# Side-chain swaps in a minibinder against a DUF2283 protein

The target was a DUF2283 domain-containing protein from Rhodoferax sp.

Target sequence: MNIAYDKATDSLYIHLGDCASVASDEVTDGVVLDFDASGTLVGLDVQQAGQRVDVNNLAVQSNYAEQDDILHLRMSDKPITREVSRDWNTHIGYAADGTIVEIVLLDAKRMHRSRMVSGSHHA

Starting binder: SVLDLIRELYEQIEEMKGKSPEFEKLLEDFLREIRNAKTNDERREIYEKYDDRYHKLLEEYEARANQ

The predicted pose of the binder on its target:
């Protein structure tokens, strides 16, 4: 894991994997997850990071539940005091100070897995 | 897949959300239960419960609209 914070632009980059990013998903305003061809999380891009995450006390953990296809991305050790659903598959937990503690993504690999022609998401 | 069913039900309720407060509350409750579930087996049970609740509410709504 490699964490890069640019204070001048308030931009946070977290490198979580070595494979090339081929798909991206803006899971909430200013927070982009990057995925490789297999649908594995490889990166996290946060703009205006000082107001969105606790940049001074980051505790980043990524856990993938293979049986259910659920990605759990944790950003800090703070308690979650408020939860919202951005979409059917995107669920975000916030600390009391409004910073992101956790992102839970349903259908994580299937939704972001690349194919030779296009991504494959069937109802 | 249970995730496809959840997405489809979400889309149905979301389309109705602006038509009455009951649909908005139904969607909020559905999403809250989905995010609190630990497994897709639990999410399937939640889907079945809310699919039933949605169709009952839709039937009531359509009956009032035809009054």
């Amino acid at each position: 894991m490699n964490i890069a914070y640019d204070k001048a632009t308030d931009s946070l980059y977290i490198h979580l994997g070595d494979c090339a990013s081929v798909a991206s998903d803006e899971v909430t305003d200013g927070v982009v997850l990057d995925f490789d061809a297999s649908g594995t999380l490889v990166g996290l891009d946060v703009q205006q990071a000082g107001q969105r995450v606790d940049v001074n006390n980051l505790a980043v953990q990524s856990n993938y539940a293979e049986q259910d296809d659920i990605l759990h991305l944790r950003m800090s050790d703070k308690p979650i005091t408020r939860e919202v659903s951005r979409d059917w598959n995107t669920h975000i937990g916030y600390a009391a100070d409004g910073t992101i503690v956790e992102i839970v993504l349903l259908d994580a690999k299937r939704m972001h897995r690349s194919r030779m022609v296009s991504g494959s998401h069937h109802a | 897949s249970v995730l496809d069913l959840i997405r489809e039900l979400y889309e149905q309720i979301e389309e109705m959300k602006g038509k009455s407060p009951e649909f908005e509350k139904l969607l909020e409750d559905f999403l809250r239960e989905i995010r609190n579930a630990k497994t897709n087996d639990e999410r399937r049970e939640i889907y079945e419960k809310y699919d039933d609740r949605y169709h009952k509410l839709l039937e009531e709504y359509e009956a009032r609209a035809n009054q």

All structures and outcomes here were computed, not measured in an assay.

## Step 1: Y10M

Predicted binding after Y10M was sharply reduced, so the starting design remained the baseline. In the binder's helix 1, Y10 had rested against target D87 and W88. With methionine, the binder could not be placed reliably, suggesting that a flexible chain was a poor substitute for a flat aromatic ring.

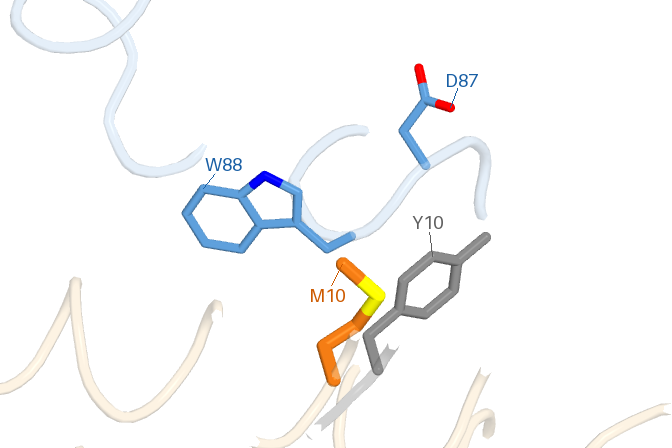
Y10M, with the old side chain in gray, the new one in orange, and target D87 and W88 in blue. In every panel, a dashed line is a polar contact in that particular model; only those that persist from model to model count as bonds in the text.

## Step 2: D4Y

With D4Y, the binder was predicted to bind far less tightly, and the swap was dropped. D4, in helix 1, had formed a salt bridge with target R110, whereas the variant had no dependable binding position. The bulky ring may have been the problem, rather than the lost salt bridge itself.

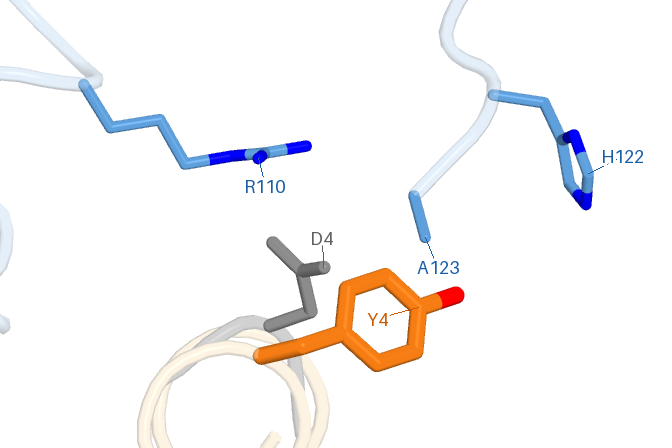
D4Y beside target R110, H122 and A123.

## Step 3: R35K

Against the baseline, R35K was computed to be much weaker and was discarded. From helix 2, R35 had lain against target E83 and H91, forming a salt bridge to E83 and a hydrogen bond to S85. Lysine kept the charge but gave no convincing complex, so arginine's broad, hydrogen-bonding guanidinium group probably mattered.

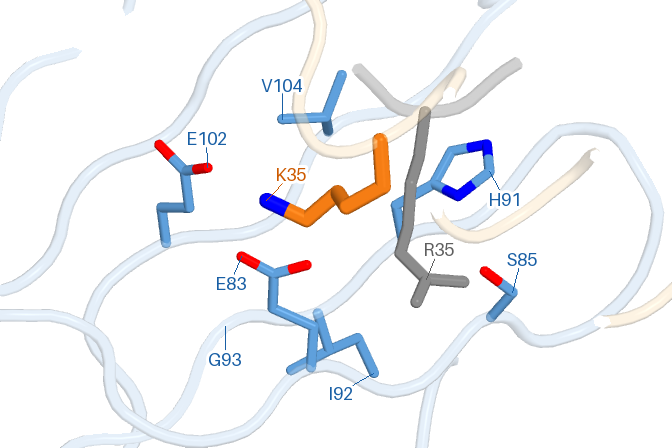
R35K among target residues including E83, S85 and H91.

## Step 4: N36H

The change N36H tightened the binder's predicted hold and entered the baseline. In helix 2, N36 had only grazed target E83, while histidine made a hydrogen bond to it. A somewhat longer side chain able to carry positive charge may have suited this acidic neighbor.

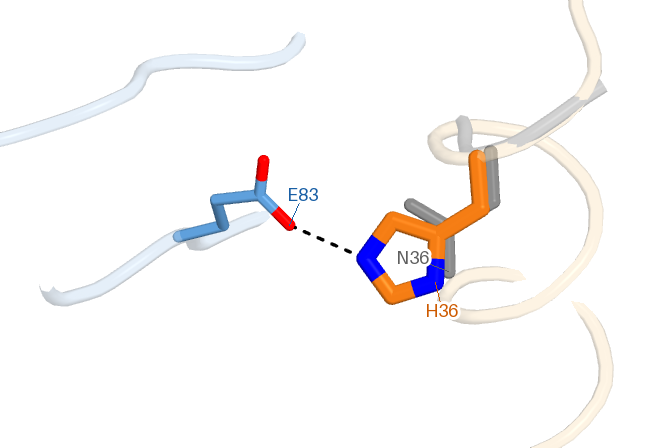
N36H beside target E83.

## Step 5: N40S

The N40S variant was expected to bind far less avidly than the baseline and was set aside. N40, in helix 3, had nestled against target D68 and hydrogen-bonded to its backbone. Serine scarcely reached D68 and was probably too short to do the same job.

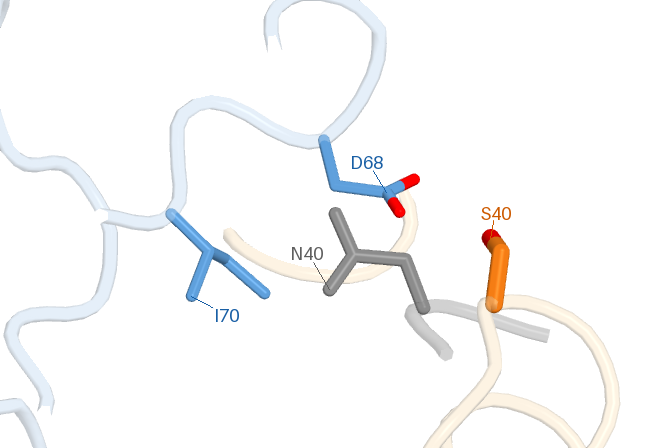
N40S near target D68 and I70.

## Step 6: D41E/E45R

Modelled binding after D41E/E45R was essentially unchanged, and neither swap was kept. These helix 3 positions had no lasting contact with the target before or after, which may explain why a longer acid and a charge reversal were tolerated together.

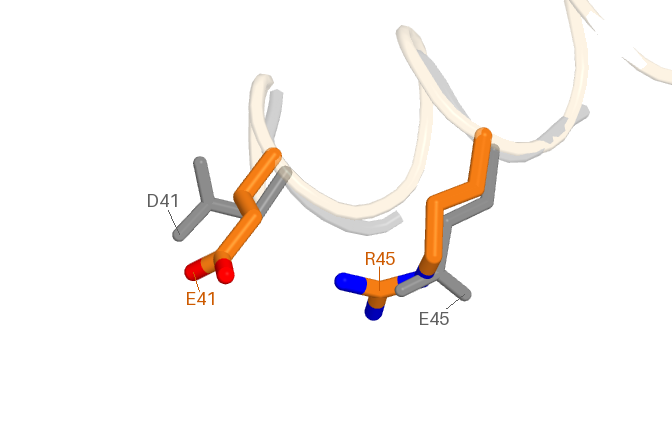
D41E/E45R, with no target residue close enough to draw.

## Step 7: L31Y/R35V

With L31Y/R35V, the binder was computed to bind much less tightly, so the baseline stood. In helix 2, L31 had leaned on target S85; tyrosine kept that contact, reached target H91 and hydrogen-bonded to the backbone of target T90. Valine retained R35's contact with H91 but lost E83 and the hydrogen bond to S85. Binder L3 also came away from target W88 and L106. The losses apparently outweighed the gains, though neither swap could be blamed alone.

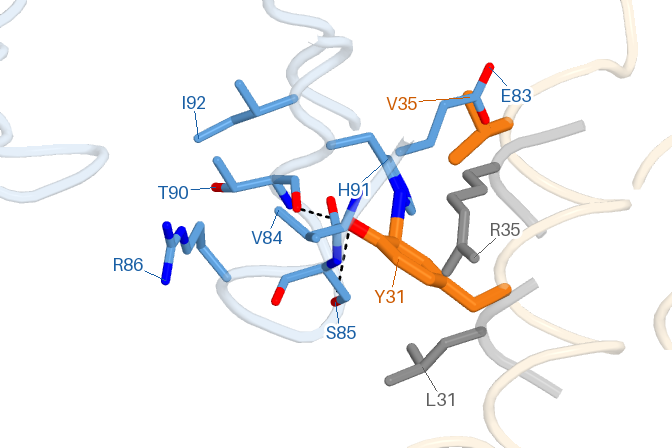
L31Y/R35V among target residues including E83, S85, T90 and H91.

## Step 8: S1N/Q12K

Compared with the baseline, S1N/Q12K was predicted to be stronger, and both swaps were carried forward alongside N36H. Binder position 1, in a loop, only brushed target R110 as either serine or asparagine. Position 12, in helix 1, made no steady target contact in either form. The contacts did not explain the gain or reveal which swap supplied it.

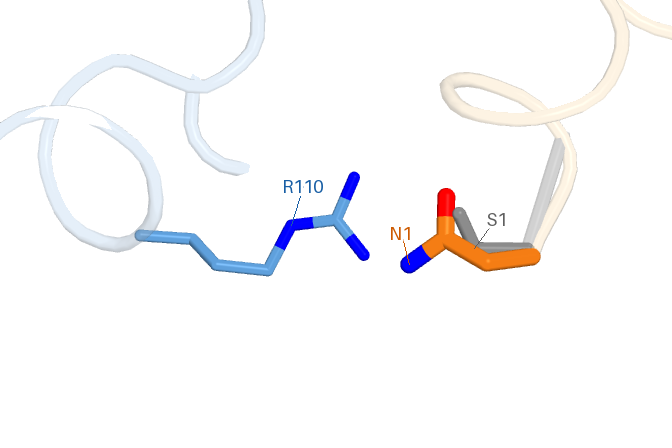
S1N beside target R110.

## Step 9: R35D

The change R35D greatly loosened the modelled hold and was rejected. Arginine's contacts with target E83, S85 and H91 gave way to a complex too uncertain to interpret. Aspartate was much shorter, and its negative charge was presumably unwelcome beside E83.

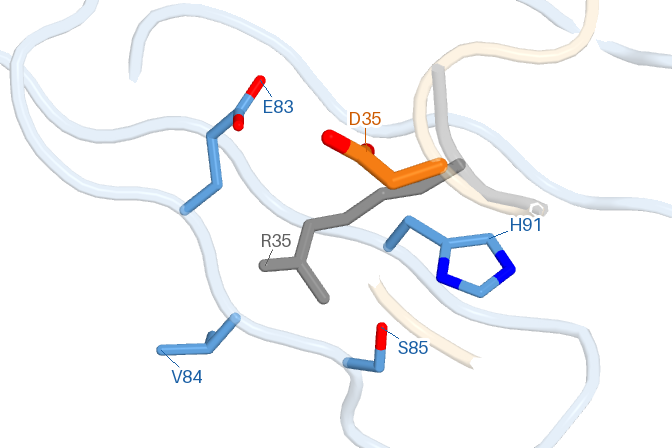
R35D laid onto the earlier design's pose, with target E83, V84, S85 and H91.

## Step 10: R35A

The R35A variant was predicted to bind far less avidly and was not kept. Alanine still touched target H91 but lost the salt bridge to E83 and the hydrogen bond to S85. Elsewhere, binder L31 gained contact with target W88, and binder N40 gained a backbone hydrogen bond to target D68. These apparently could not replace arginine's polar interactions.

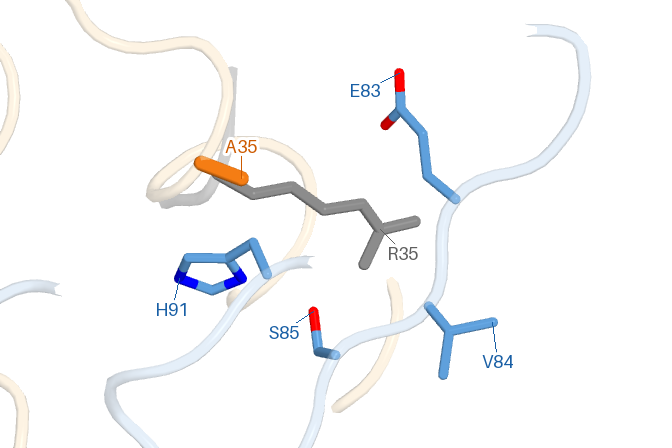
R35A near target E83, V84, S85 and H91.

## Step 11: R7N

Computed binding after R7N fell steeply, leaving the baseline in place. R7, in helix 1, had lain against target W88, but with asparagine no trustworthy arrangement emerged. Arginine can spread its long chain and charged tip over an aromatic ring, which a short, neutral amide probably could not match.

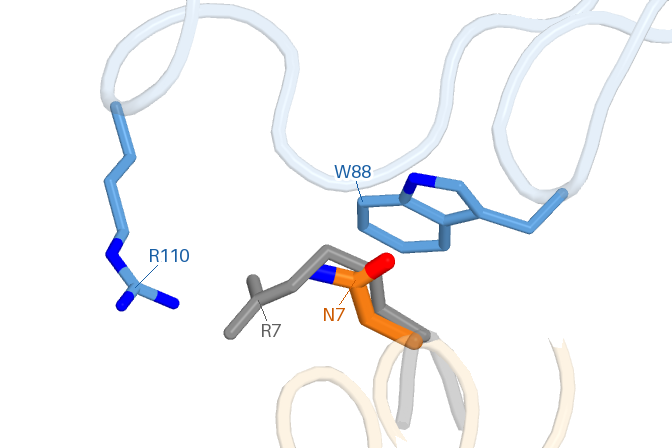
R7N near target W88 and R110.

## Step 12: R35H

With R35H, the binder was expected to bind less tightly, so arginine stayed. Histidine kept contact with target H91 but lost the interactions with E83 and S85. Binder I6 gained contact with target W88, and binder N40 a backbone hydrogen bond to target D68. The setback was milder than alanine's, perhaps because the ring filled some of the vacated space.

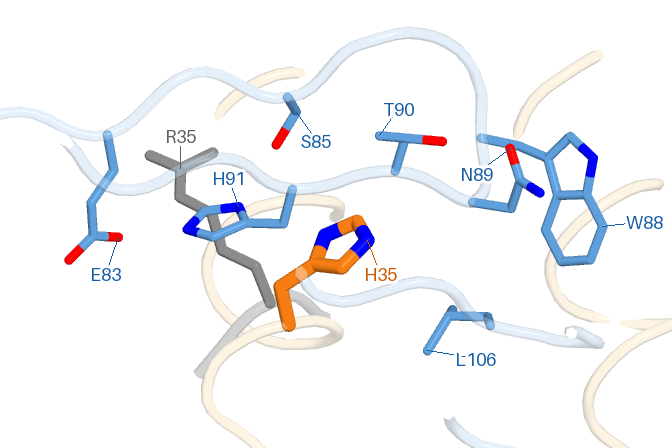
R35H among target residues including E83, S85, W88 and H91.

## Step 13: L31A

Relative to the baseline, L31A was modelled as far weaker and was dropped. Leucine had sat against target S85, whereas the alanine variant could not be positioned with any certainty. Trimming this hydrophobic side chain may have left a gap at the interface or unsettled the binder's own helices.

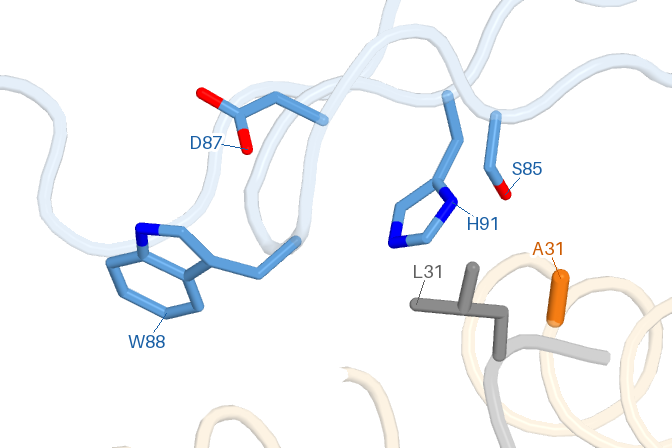
L31A near target S85, D87, W88 and H91.

## Step 14: L3Y

The change L3Y made the predicted hold tighter and joined the baseline. In helix 1, leucine had fitted against target W88, L106 and D107. Tyrosine preserved those contacts while reaching target D68 and hydrogen-bonding to its backbone. A ring with a polar tip plausibly suited this hydrophobic patch with a polar edge.

Other contacts shifted too. Binder I6 met target W88, and binder R43 left target I70. Binder N40 traded its hydrogen bond to the backbone of target D68 for one from its own backbone to that residue.

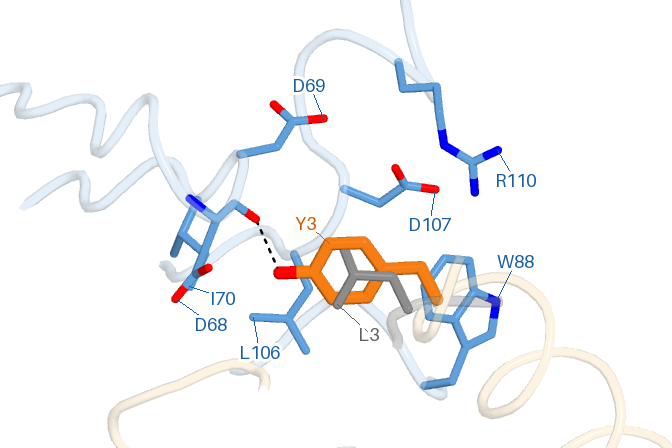
L3Y among target residues including D68, W88, L106 and D107.

## Step 15: Y10F

The Y10F variant was expected to bind about as well as the baseline, which kept its tyrosine. Phenylalanine stayed against target W88 but no longer met D87. Together with Y10M, this suggested that the ring mattered and the hydroxyl was dispensable.

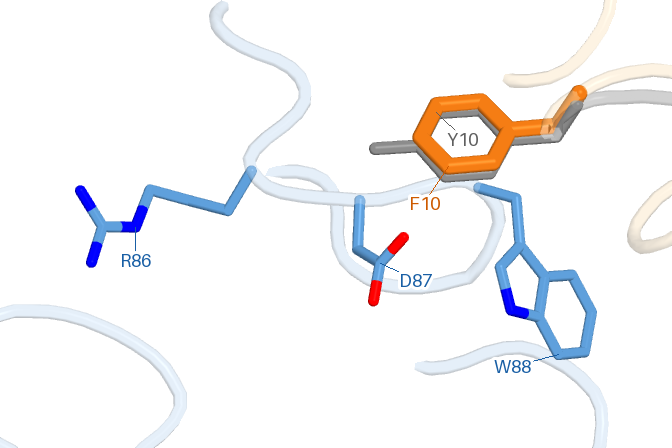
Y10F near target R86, D87 and W88.

## Step 16: D4E

Predicted binding after D4E was about the same, and aspartate was retained. Glutamate lost the salt bridge to target R110 and found no steady partner, while binder R7 ceased to sit near the like charge of R110. Either these effects offset each other or the bridge contributed little.

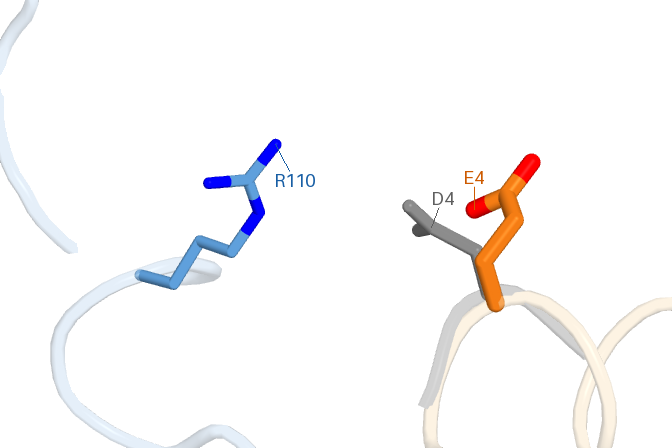
D4E beside target R110.

## Step 17: H36K

With H36K, the binder was modelled as binding about as tightly, so histidine stayed. The hydrogen bond to target E83 became a glancing contact. That bond therefore seemed inessential, possibly because lysine's positive charge offered a comparable attraction.

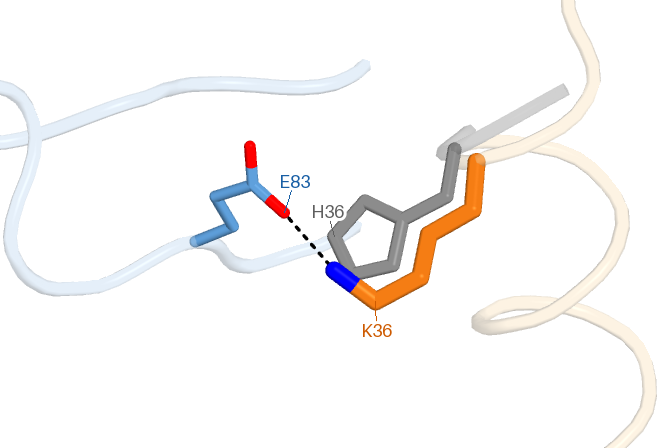
H36K beside target E83.

## Step 18: R7V

Against the baseline, R7V was predicted to be far weaker and was discarded. R7 had rested on target W88 despite lying near the positive target R110. Valine removed that like-charge pairing but yielded no reliable complex. As with asparagine, a short side chain seemed unable to replace arginine against W88.

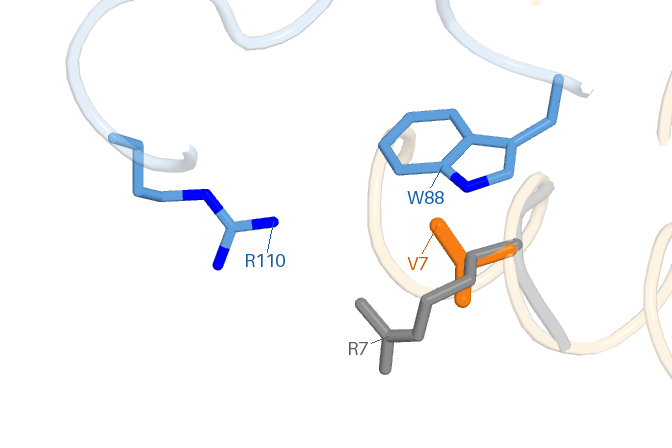
R7V laid onto the earlier design's pose, with target W88 and R110.

## The resulting design: S1N/L3Y/Q12K/N36H

The best design combined S1N/L3Y/Q12K/N36H. It was predicted to bind far better than the starting binder, with a confidently modelled interface.

Final sequence: NVYDLIRELYEKIEEMKGKSPEFEKLLEDFLREIRHAKTNDERREIYEKYDDRYHKLLEEYEARANQ

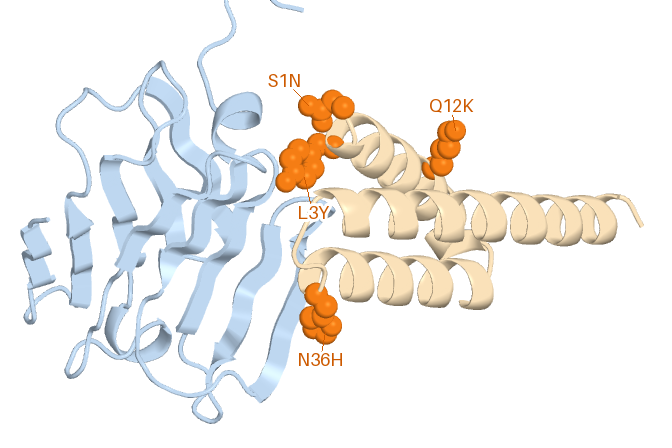
The whole final complex, with the target in pale blue, the binder in pale orange, and side chains that differ from the start as orange spheres.

## What this target wanted from a binder

The predictions favored large side chains from binder helix 1 around target W88: tyrosine at position 3, also reaching the backbone of target D68; arginine at 7; and an aromatic ring at 10. Position 4 accepted either acid, but not tyrosine.

In binder helix 2, they favored leucine at 31 and arginine at 35, facing target E83, S85 and H91. No replacement tried matched that arginine, even lysine. Histidine or lysine suited position 36, beside target E83. In binder helix 3, asparagine at 40 was preferred against target D68, while R43 touched target L106 but was never varied.

The predictions argued against shortening binder residues 7, 31, 35 or 40, or removing the ring at 10. They also favored S1N/Q12K as a pair, for reasons the contacts left open.